# Recognition of an NlpC/P60 domain-containing protein by a minibinder

The target is an NlpC/P60 domain-containing protein.

Target sequence: MLNDYLTSVYRDCGRGELVRGRPAHDCWSLVREVRHRLYGLPLLPSFGGIHAMDKESLTAAHDQQRELMQECAPFPGAIAAVYRGRLCLHVAVVVEIEGDLAVLETRPGGPRWMRIPEFERQYTRVRYYRDRDLPIEPGRAPG

Starting minibinder: NEPPIDMSAAQRFILFLSIVALRDELREMERSGGADPDEYRSVLATYEEYRRLLRRALVAAAQ

Folding the sequences together gives this model.
Amino acid sequence: MLNDYLTSVYRDCGRGELVRGRPAHDCWSLVREVRHRLYGLPLLPSFGGIHAMDKESLTAAHDQQRELMQECAPFPGAIAAVYRGRLCLHVAVVVEIEGDLAVLETRPGGPRWMRIPEFERQYTRVRYYRDRDLPIEPGRAPG
Amino acid sequence: NEPPIDMSAAQRFILFLSIVALRDELREMERSGGADPDEYRSVLATYEEYRRLLRRALVAAAQ
């Protein structure tokens, strides 16, 4: 439920563990959980279990991951990536609230949401991403 | 000779998205044909540096 994420606390490296009865998330963990649990989308890659590597293996892994993410228009479950110049600083997740698209994020000050026009005014550069391998029947995936 | 660097899963994913954005910028510069050669070389160098950094973080995470 979206409310469970809005009552969560921020912790670096948080993965949903309880801290005084509240789940703890960092920005990535929130995005990973919301996408999967609310919208049925694939879990975000952690990169923690990949065999590394010589240069050729790393290049192949990066090329495969690059092909898995494509820039898109926002939709419920899309990744909202926040940039300063060429550097991604933060990730958030697109959600639907009362029929409108919004962005849910968590930072050290805790979770919050705002509608997309406000989100894009607050952050200079926002790009949205989807998985390339989303289901052919889009109406079934979020469900 | 590249020592592992400790990064969280969040930091690795954010770095990955920076690499994706740099790749897209390089492709656009190549497509347009009008990019400043010094700017192109600078973006390419940053792209390669970030890829090396991510590789170091992946090695650390695999251990």

All structures and effects on binding described here are computed, and none has been tested by experiment.

## The binder's leading loop and second helix

The first candidate carries S8F, in the loop before the binder's first helix, where serine only grazes target C13. The replacement is predicted to be severely damaging, and the starting design stays. The candidate cannot be placed on the target with confidence. A bulky ring may crowd this edge, or the helix may miss a serine that caps its start, but the contacts do not settle the cause.

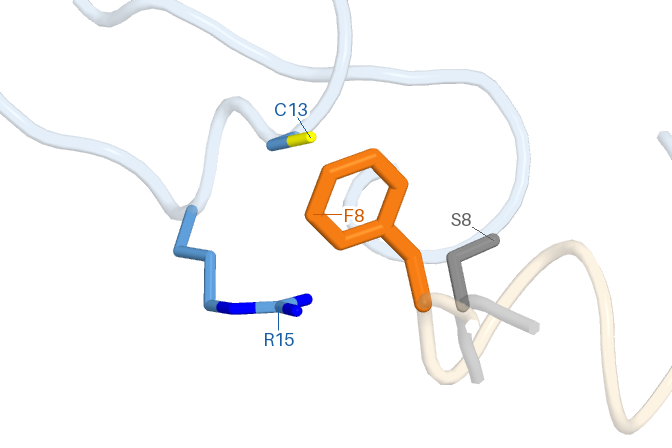
Binder S8F near target C13 and R15, with the old side chain in gray, the new one in orange and target residues in blue. Throughout, dashed lines are the polar contacts of just the one model drawn; some don't hold up in repeat predictions, and the text doesn't count them.

On the second helix, V43T replaces a valine that lightly brushes target R86. Predicted binding is essentially unchanged, and valine is kept. Threonine, similar in shape but polar, rests against R86 and hydrogen bonds to it. Among other shifts, binder E39 loses its salt bridge to the same arginine, so one polar interaction may simply be traded for another.

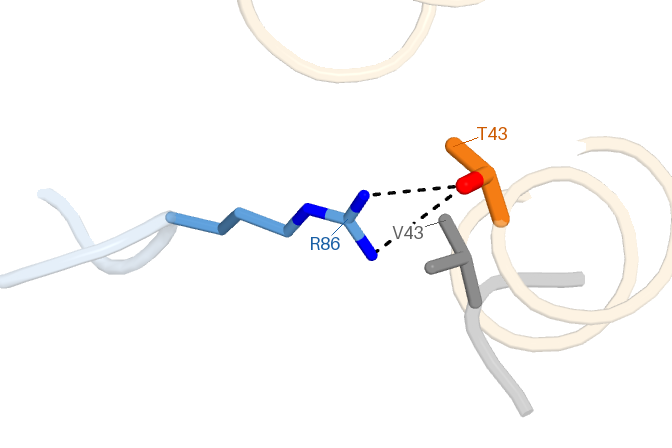
Binder V43T beside target R86.

Farther along that helix, L58Y changes a binder leucine that lies against target F47 and the target's own L58. Tyrosine is predicted to be tolerated without benefit and is not adopted. It keeps F47 and meets target H62 in place of L58, while binder F16 loses F47 and binder F13 loses target P45. The larger side chain appears to redistribute contact without improving the fit.

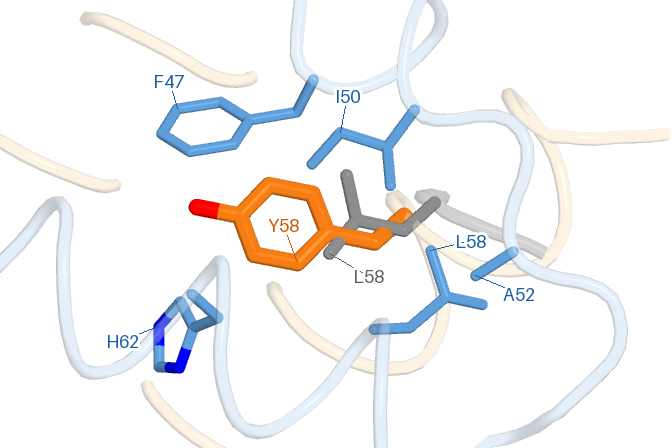
Binder L58Y among target F47, I50, A52, L58 and H62.

## Nonpolar contacts around target C88 and F47

L17R alters a first-helix leucine whose side chain touches target C88 and Y129 and whose backbone hydrogen bonds to target Y83. Predicted binding is far weaker, so leucine stays. No reliable bound arrangement emerges. The likely difficulty is that arginine brings a long, charged group into a space suited to a compact hydrocarbon, where shedding its water would be costly.

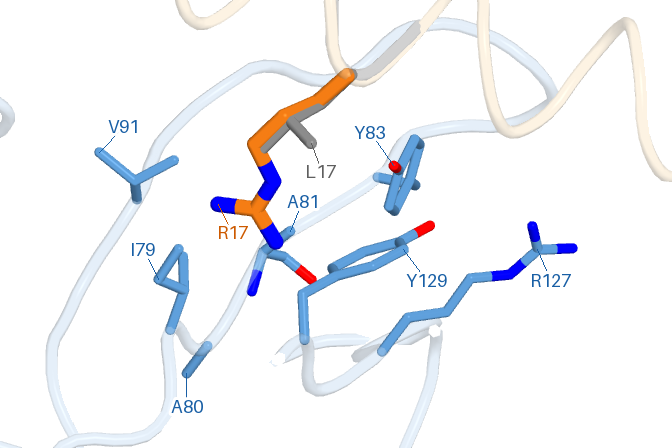
Binder L17R, laid onto the earlier design's pose, with target I79, Y83, V91, R127 and Y129.

One turn earlier, binder I14 sits against target C88 and L89, and the next candidate carries I14Y. The replacement is predicted to be neutral and is set aside. Tyrosine retains both neighbors and extends to target C27, H90 and V91, while binder F13 loses target P45. There seems to be room for a ring, although wider contact alone brings no predicted gain.

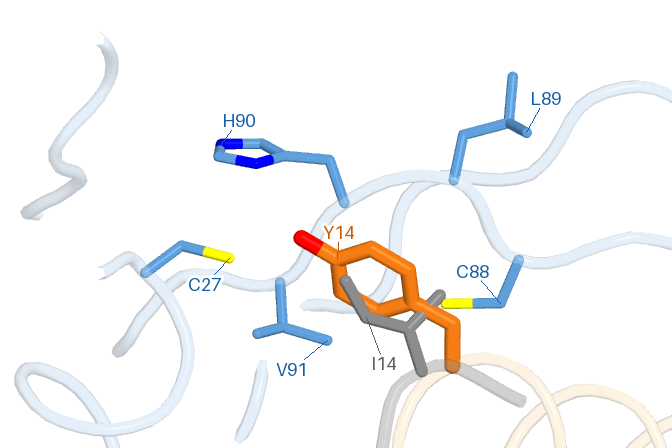
Binder I14Y with target C27, C88, L89, H90 and V91.

F16N removes a binder ring that spans target F47, Q65, R66 and M69. This is predicted to weaken binding greatly, and phenylalanine is retained. The model gives the candidate no dependable position on the target. A short, polar asparagine probably cannot cover the surface formed by F47, M69 and the hydrocarbon portions of their neighbors.

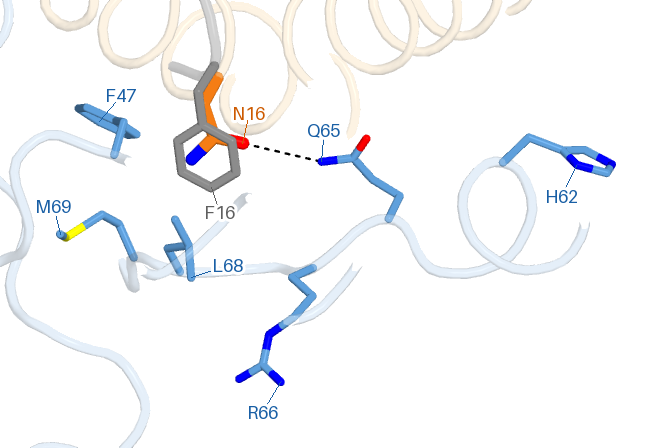
Binder F16N facing target F47, H62, Q65, R66 and M69.

L58F returns to the binder leucine that touches target F47 and L58. Phenylalanine is predicted to be damaging here and is not carried forward. How the candidate would sit on the target is uncertain. Ring size alone cannot be the reason, because tyrosine is tolerated at this position; its hydroxyl may matter, but the contacts leave the difference unexplained.

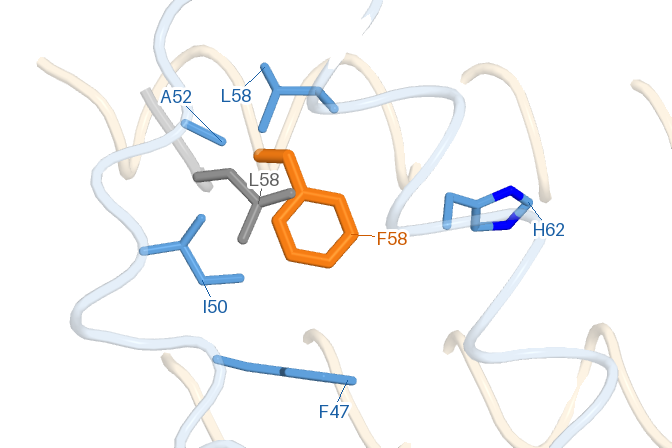
Binder L58F among target F47, I50, A52, L58 and H62.

## The surfaces at target W28, R86 and H62

Near the start of the first helix, A10Q lengthens an alanine whose only partner is target W28. The replacement is predicted to strengthen binding, and this candidate becomes the best design so far. Glutamine lies along target D26, C27 and W28 and hydrogen bonds to the backbone of C27 and W28. Its amide probably helps by pairing with main-chain groups that a methyl cannot engage. Elsewhere, binder V20 and R23 gain contact with target M69, and binder Y47 hydrogen bonds to target R66.

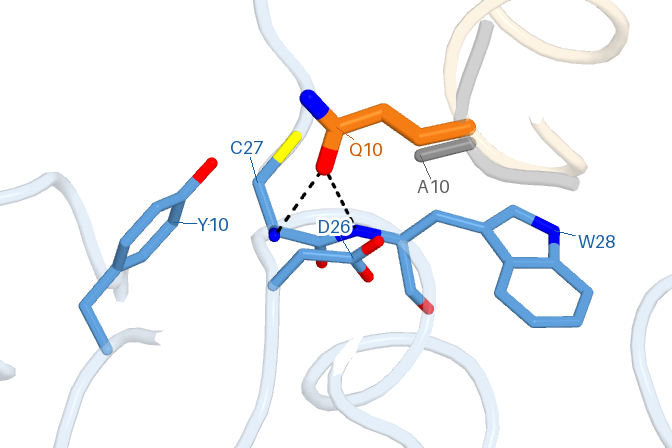
Binder A10Q with target Y10, D26, C27 and W28.

With Q10 in place, F16P replaces the binder ring that covers target F47, Q65, R66 and M69. Predicted binding is much weaker, and F16 remains. As with asparagine, no convincing complex is found, which suggests that losing the large nonpolar ring is the shared problem. Proline also lacks a backbone amide hydrogen and may distort the helix.

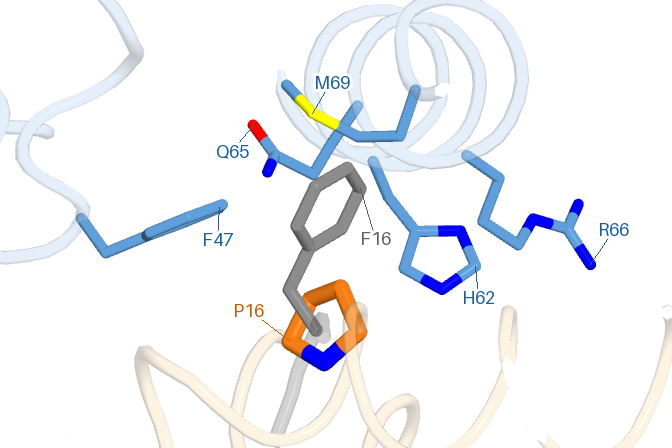
Binder F16P facing target F47, H62, Q65, R66 and M69.

V43D puts a negative charge where the binder's valine makes glancing contact with target R86. It is predicted to weaken binding and is dropped. Aspartate does form a salt bridge with R86, while binder F13 loses target P45. The bridge may not repay the cost of dehydrating a carboxylate and placing a poor helix former here. As with threonine, a new polar bond to R86 yields no predicted advantage.

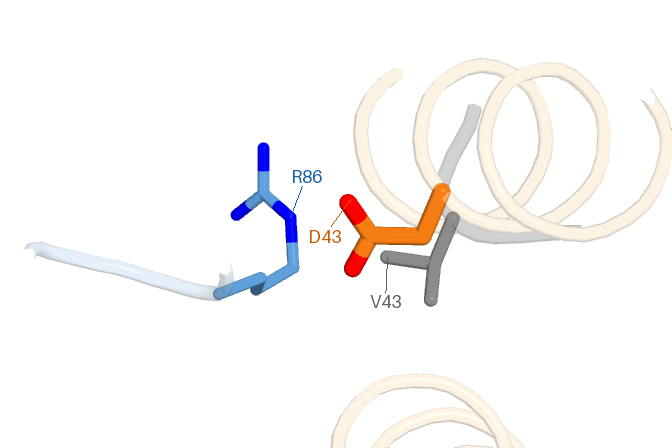
Binder V43D beside target R86.

The next candidate carries L54F, at a second-helix leucine with no lasting partner on the target. The replacement is predicted to be advantageous and joins A10Q in the best design so far. Phenylalanine reaches target F47 and H62, with no contacts gained or lost elsewhere. The ring probably fills a gap that leucine leaves open, laying a flat surface against aromatic neighbors.

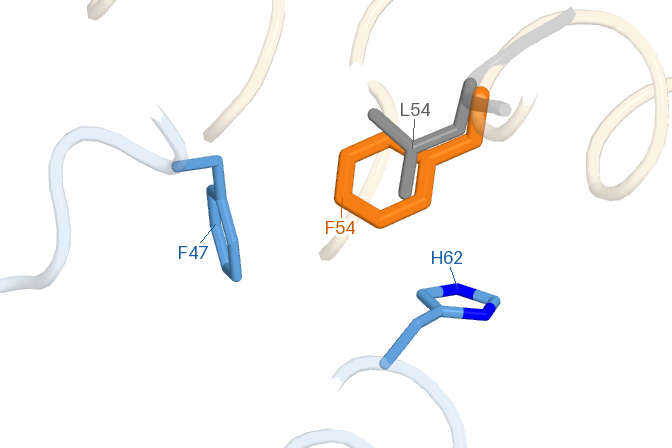
Binder L54F with target F47 and H62.

At the adjacent position, R55N shortens a binder arginine that just reaches target T59. Predicted binding stays about the same, and arginine is kept. Asparagine makes no persistent contact with the target, which suggests that the original touch contributes little.

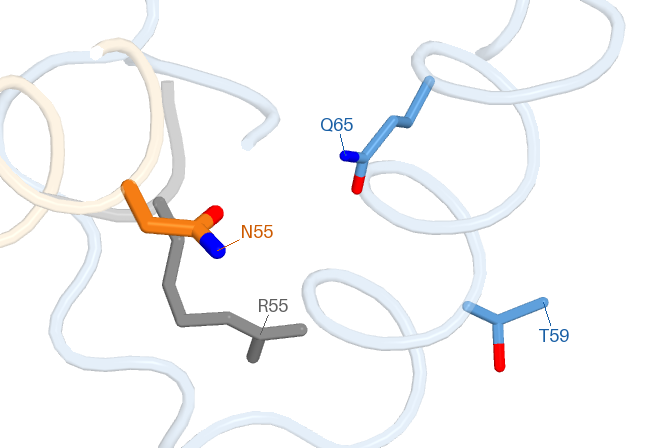
Binder R55N near target T59 and Q65.

## The first helix between target S46 and C88

R12Y changes a binder arginine that rests on target F47 and hydrogen bonds to the backbone of target S46 and F47. The replacement is predicted to be highly damaging, so R12 stays. Tyrosine still touches F47 but makes neither bond, and binder A9, F16 and V20 lose target S46, F47 and M69, respectively. Arginine's flexible reach and hydrogen bond donors appear to fasten this target loop in a way that a rigid ring cannot.

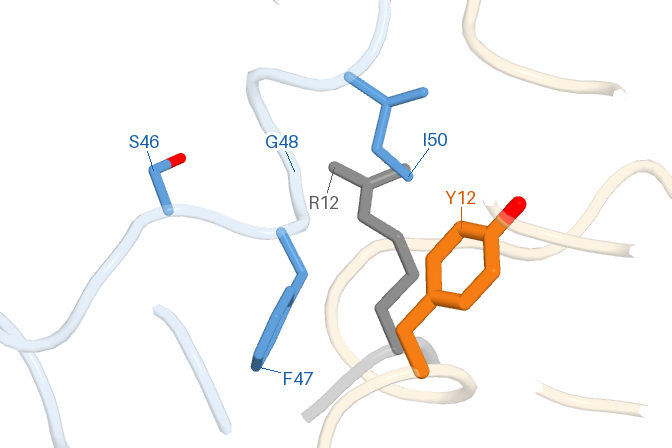
Binder R12Y along target S46, F47, G48 and I50.

Binder F13 nestles among target W28, L44, P45, I79 and V91, and F13V puts a small branched side chain in its place. Binding is predicted to be far weaker, and phenylalanine is retained. The candidate has no well-defined bound position. Nonpolar character alone seems insufficient: valine is probably too short to fill this hydrophobic pocket.

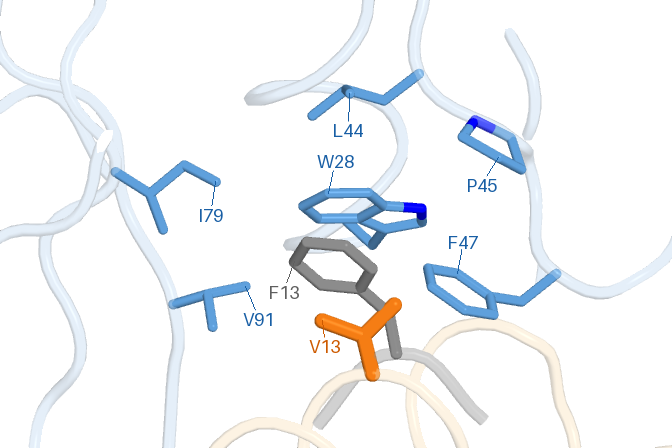
Binder F13V among target W28, L44, P45, F47, I79 and V91.

I14L exchanges the binder isoleucine beside target C88 and L89 for its isomer. Predicted binding is stronger, and the best design so far now carries A10Q/I14L/L54F. Leucine keeps both partners and adds target H90 and V91. Tyrosine also reaches these in the starting design, without benefit, so the gain may lie in leucine's shape or its preference for helices. Contacts shift elsewhere too: binder S42 and T46 gain hydrogen bonds to target R86, binder E25 loses its salt bridge there, and binder S18 leaves target L87.

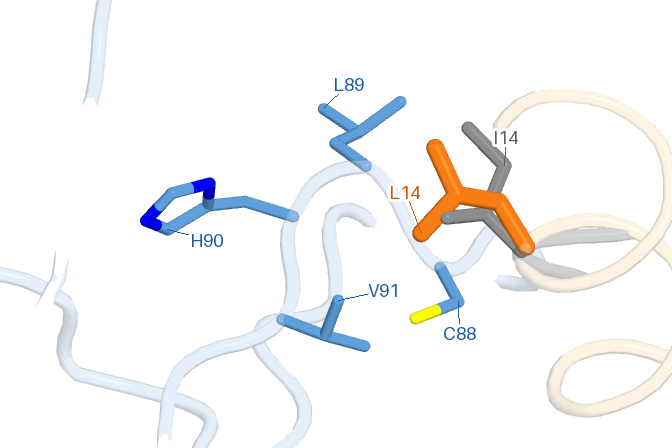
Binder I14L with target C88, L89, H90 and V91.

S18M replaces a binder serine that hydrogen bonds to the backbone of target C88. It is predicted to weaken binding sharply and is not kept. Methionine touches target L87 and C88, but the hydrogen bond disappears. Binder S42 also loses its bonds to target R86, although the salt bridge from binder E25 returns. This close approach to the target backbone probably suits a small polar group better than a long nonpolar one.

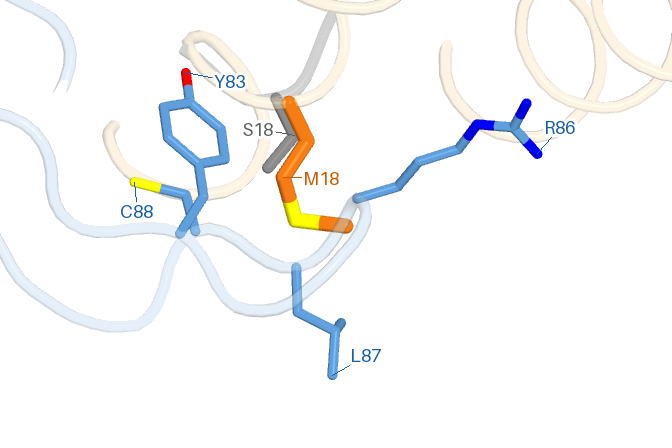
Binder S18M near target Y83, R86, L87 and C88.

## Along the target helix bearing H62 and R66

F54G removes the binder side chain that lies against target F47 and H62. Predicted binding is weaker, and F54 stays. Glycine has no stable contact with the target, and among other shifts binder A9, R12 and F13 lose nonpolar contacts with the target's P45 to F47 stretch. The result supports the inference from L54F that the ring itself is useful, although glycine may also loosen the helix.

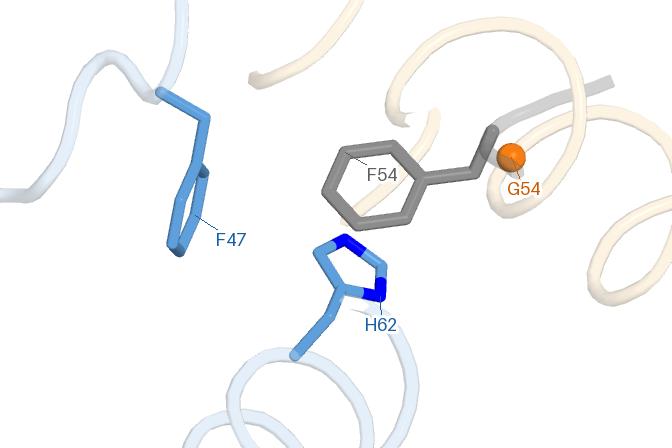
Binder F54G with target F47 and H62.

On the first helix, V20L enlarges a valine that meets target R66, M69 and Y129. Leucine is predicted to be tolerated, with no clear gain, and valine is retained. The new side chain keeps R66 and Y129 but loses M69, which binder F13 now touches. The exchange may leave the covered surface much as it was.

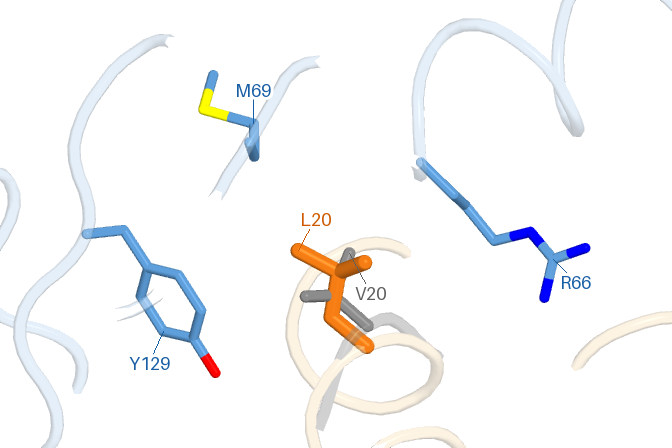
Binder V20L among target R66, M69 and Y129.

Y47Q replaces a second-helix tyrosine that, in the best design so far, only skims target R66. The candidate shows no appreciable change in predicted binding and is not adopted. Glutamine finds no consistent partner. Binder I19 takes over from binder R23 against R66, and binder E39 forms a salt bridge with target R86. The tyrosine ring appears dispensable to this interface.

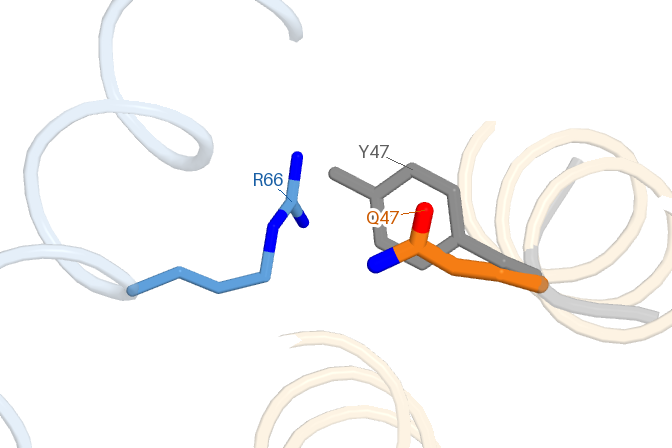
Binder Y47Q near target R66.

## The assembled interface

The best design overall carries A10Q/I14L/L54F. Its predicted binding is much stronger than that of the starting design, and its interface is modeled with confidence.

Final minibinder: NEPPIDMSAQQRFLLFLSIVALRDELREMERSGGADPDEYRSVLATYEEYRRLFRRALVAAAQ

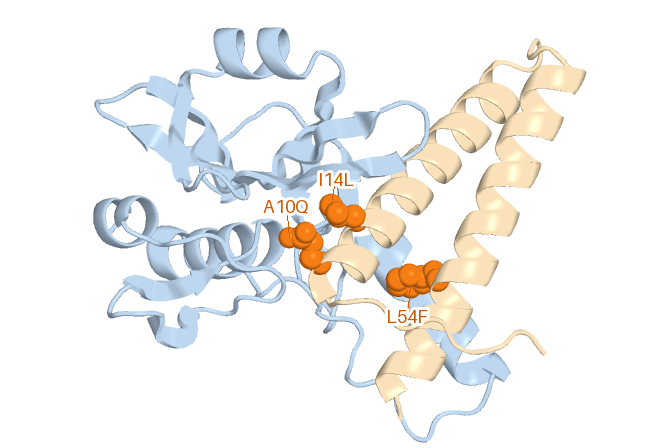
The final complex, with the target in pale blue, the binder in pale orange and the side chains of A10Q/I14L/L54F as orange spheres.

The predictions favor a binder whose first helix presents a well-fitted nonpolar face. Binder F13 fills the pocket at target W28, L44 and V91, binder F16 covers the surface between target F47 and M69, and binder L17 lies against target C88. At binder position 14, leucine is preferred to isoleucine. On the second helix, phenylalanine at position 54 extends this face to target F47 and H62.

Around this core, the favored polar side chains bond to the target's backbone: binder Q10 to target C27 and W28, binder R12 to target S46, and binder S18 to target C88. New polar bonds from binder position 43 to the side chain of target R86 bring no predicted benefit, and binder positions 20, 47 and 55 accept the replacements tried without improving.

The predictions disfavor losing the rings at binder positions 13 and 16, placing arginine at 17 or aspartate at 43, and exchanging the hydrogen bonds of R12 or S18 for nonpolar contact. They also disfavor phenylalanine at binder positions 8 and 58. Added bulk is expected to help where it fills a gap and leaves the neighboring contacts intact, as it appears to do at position 54.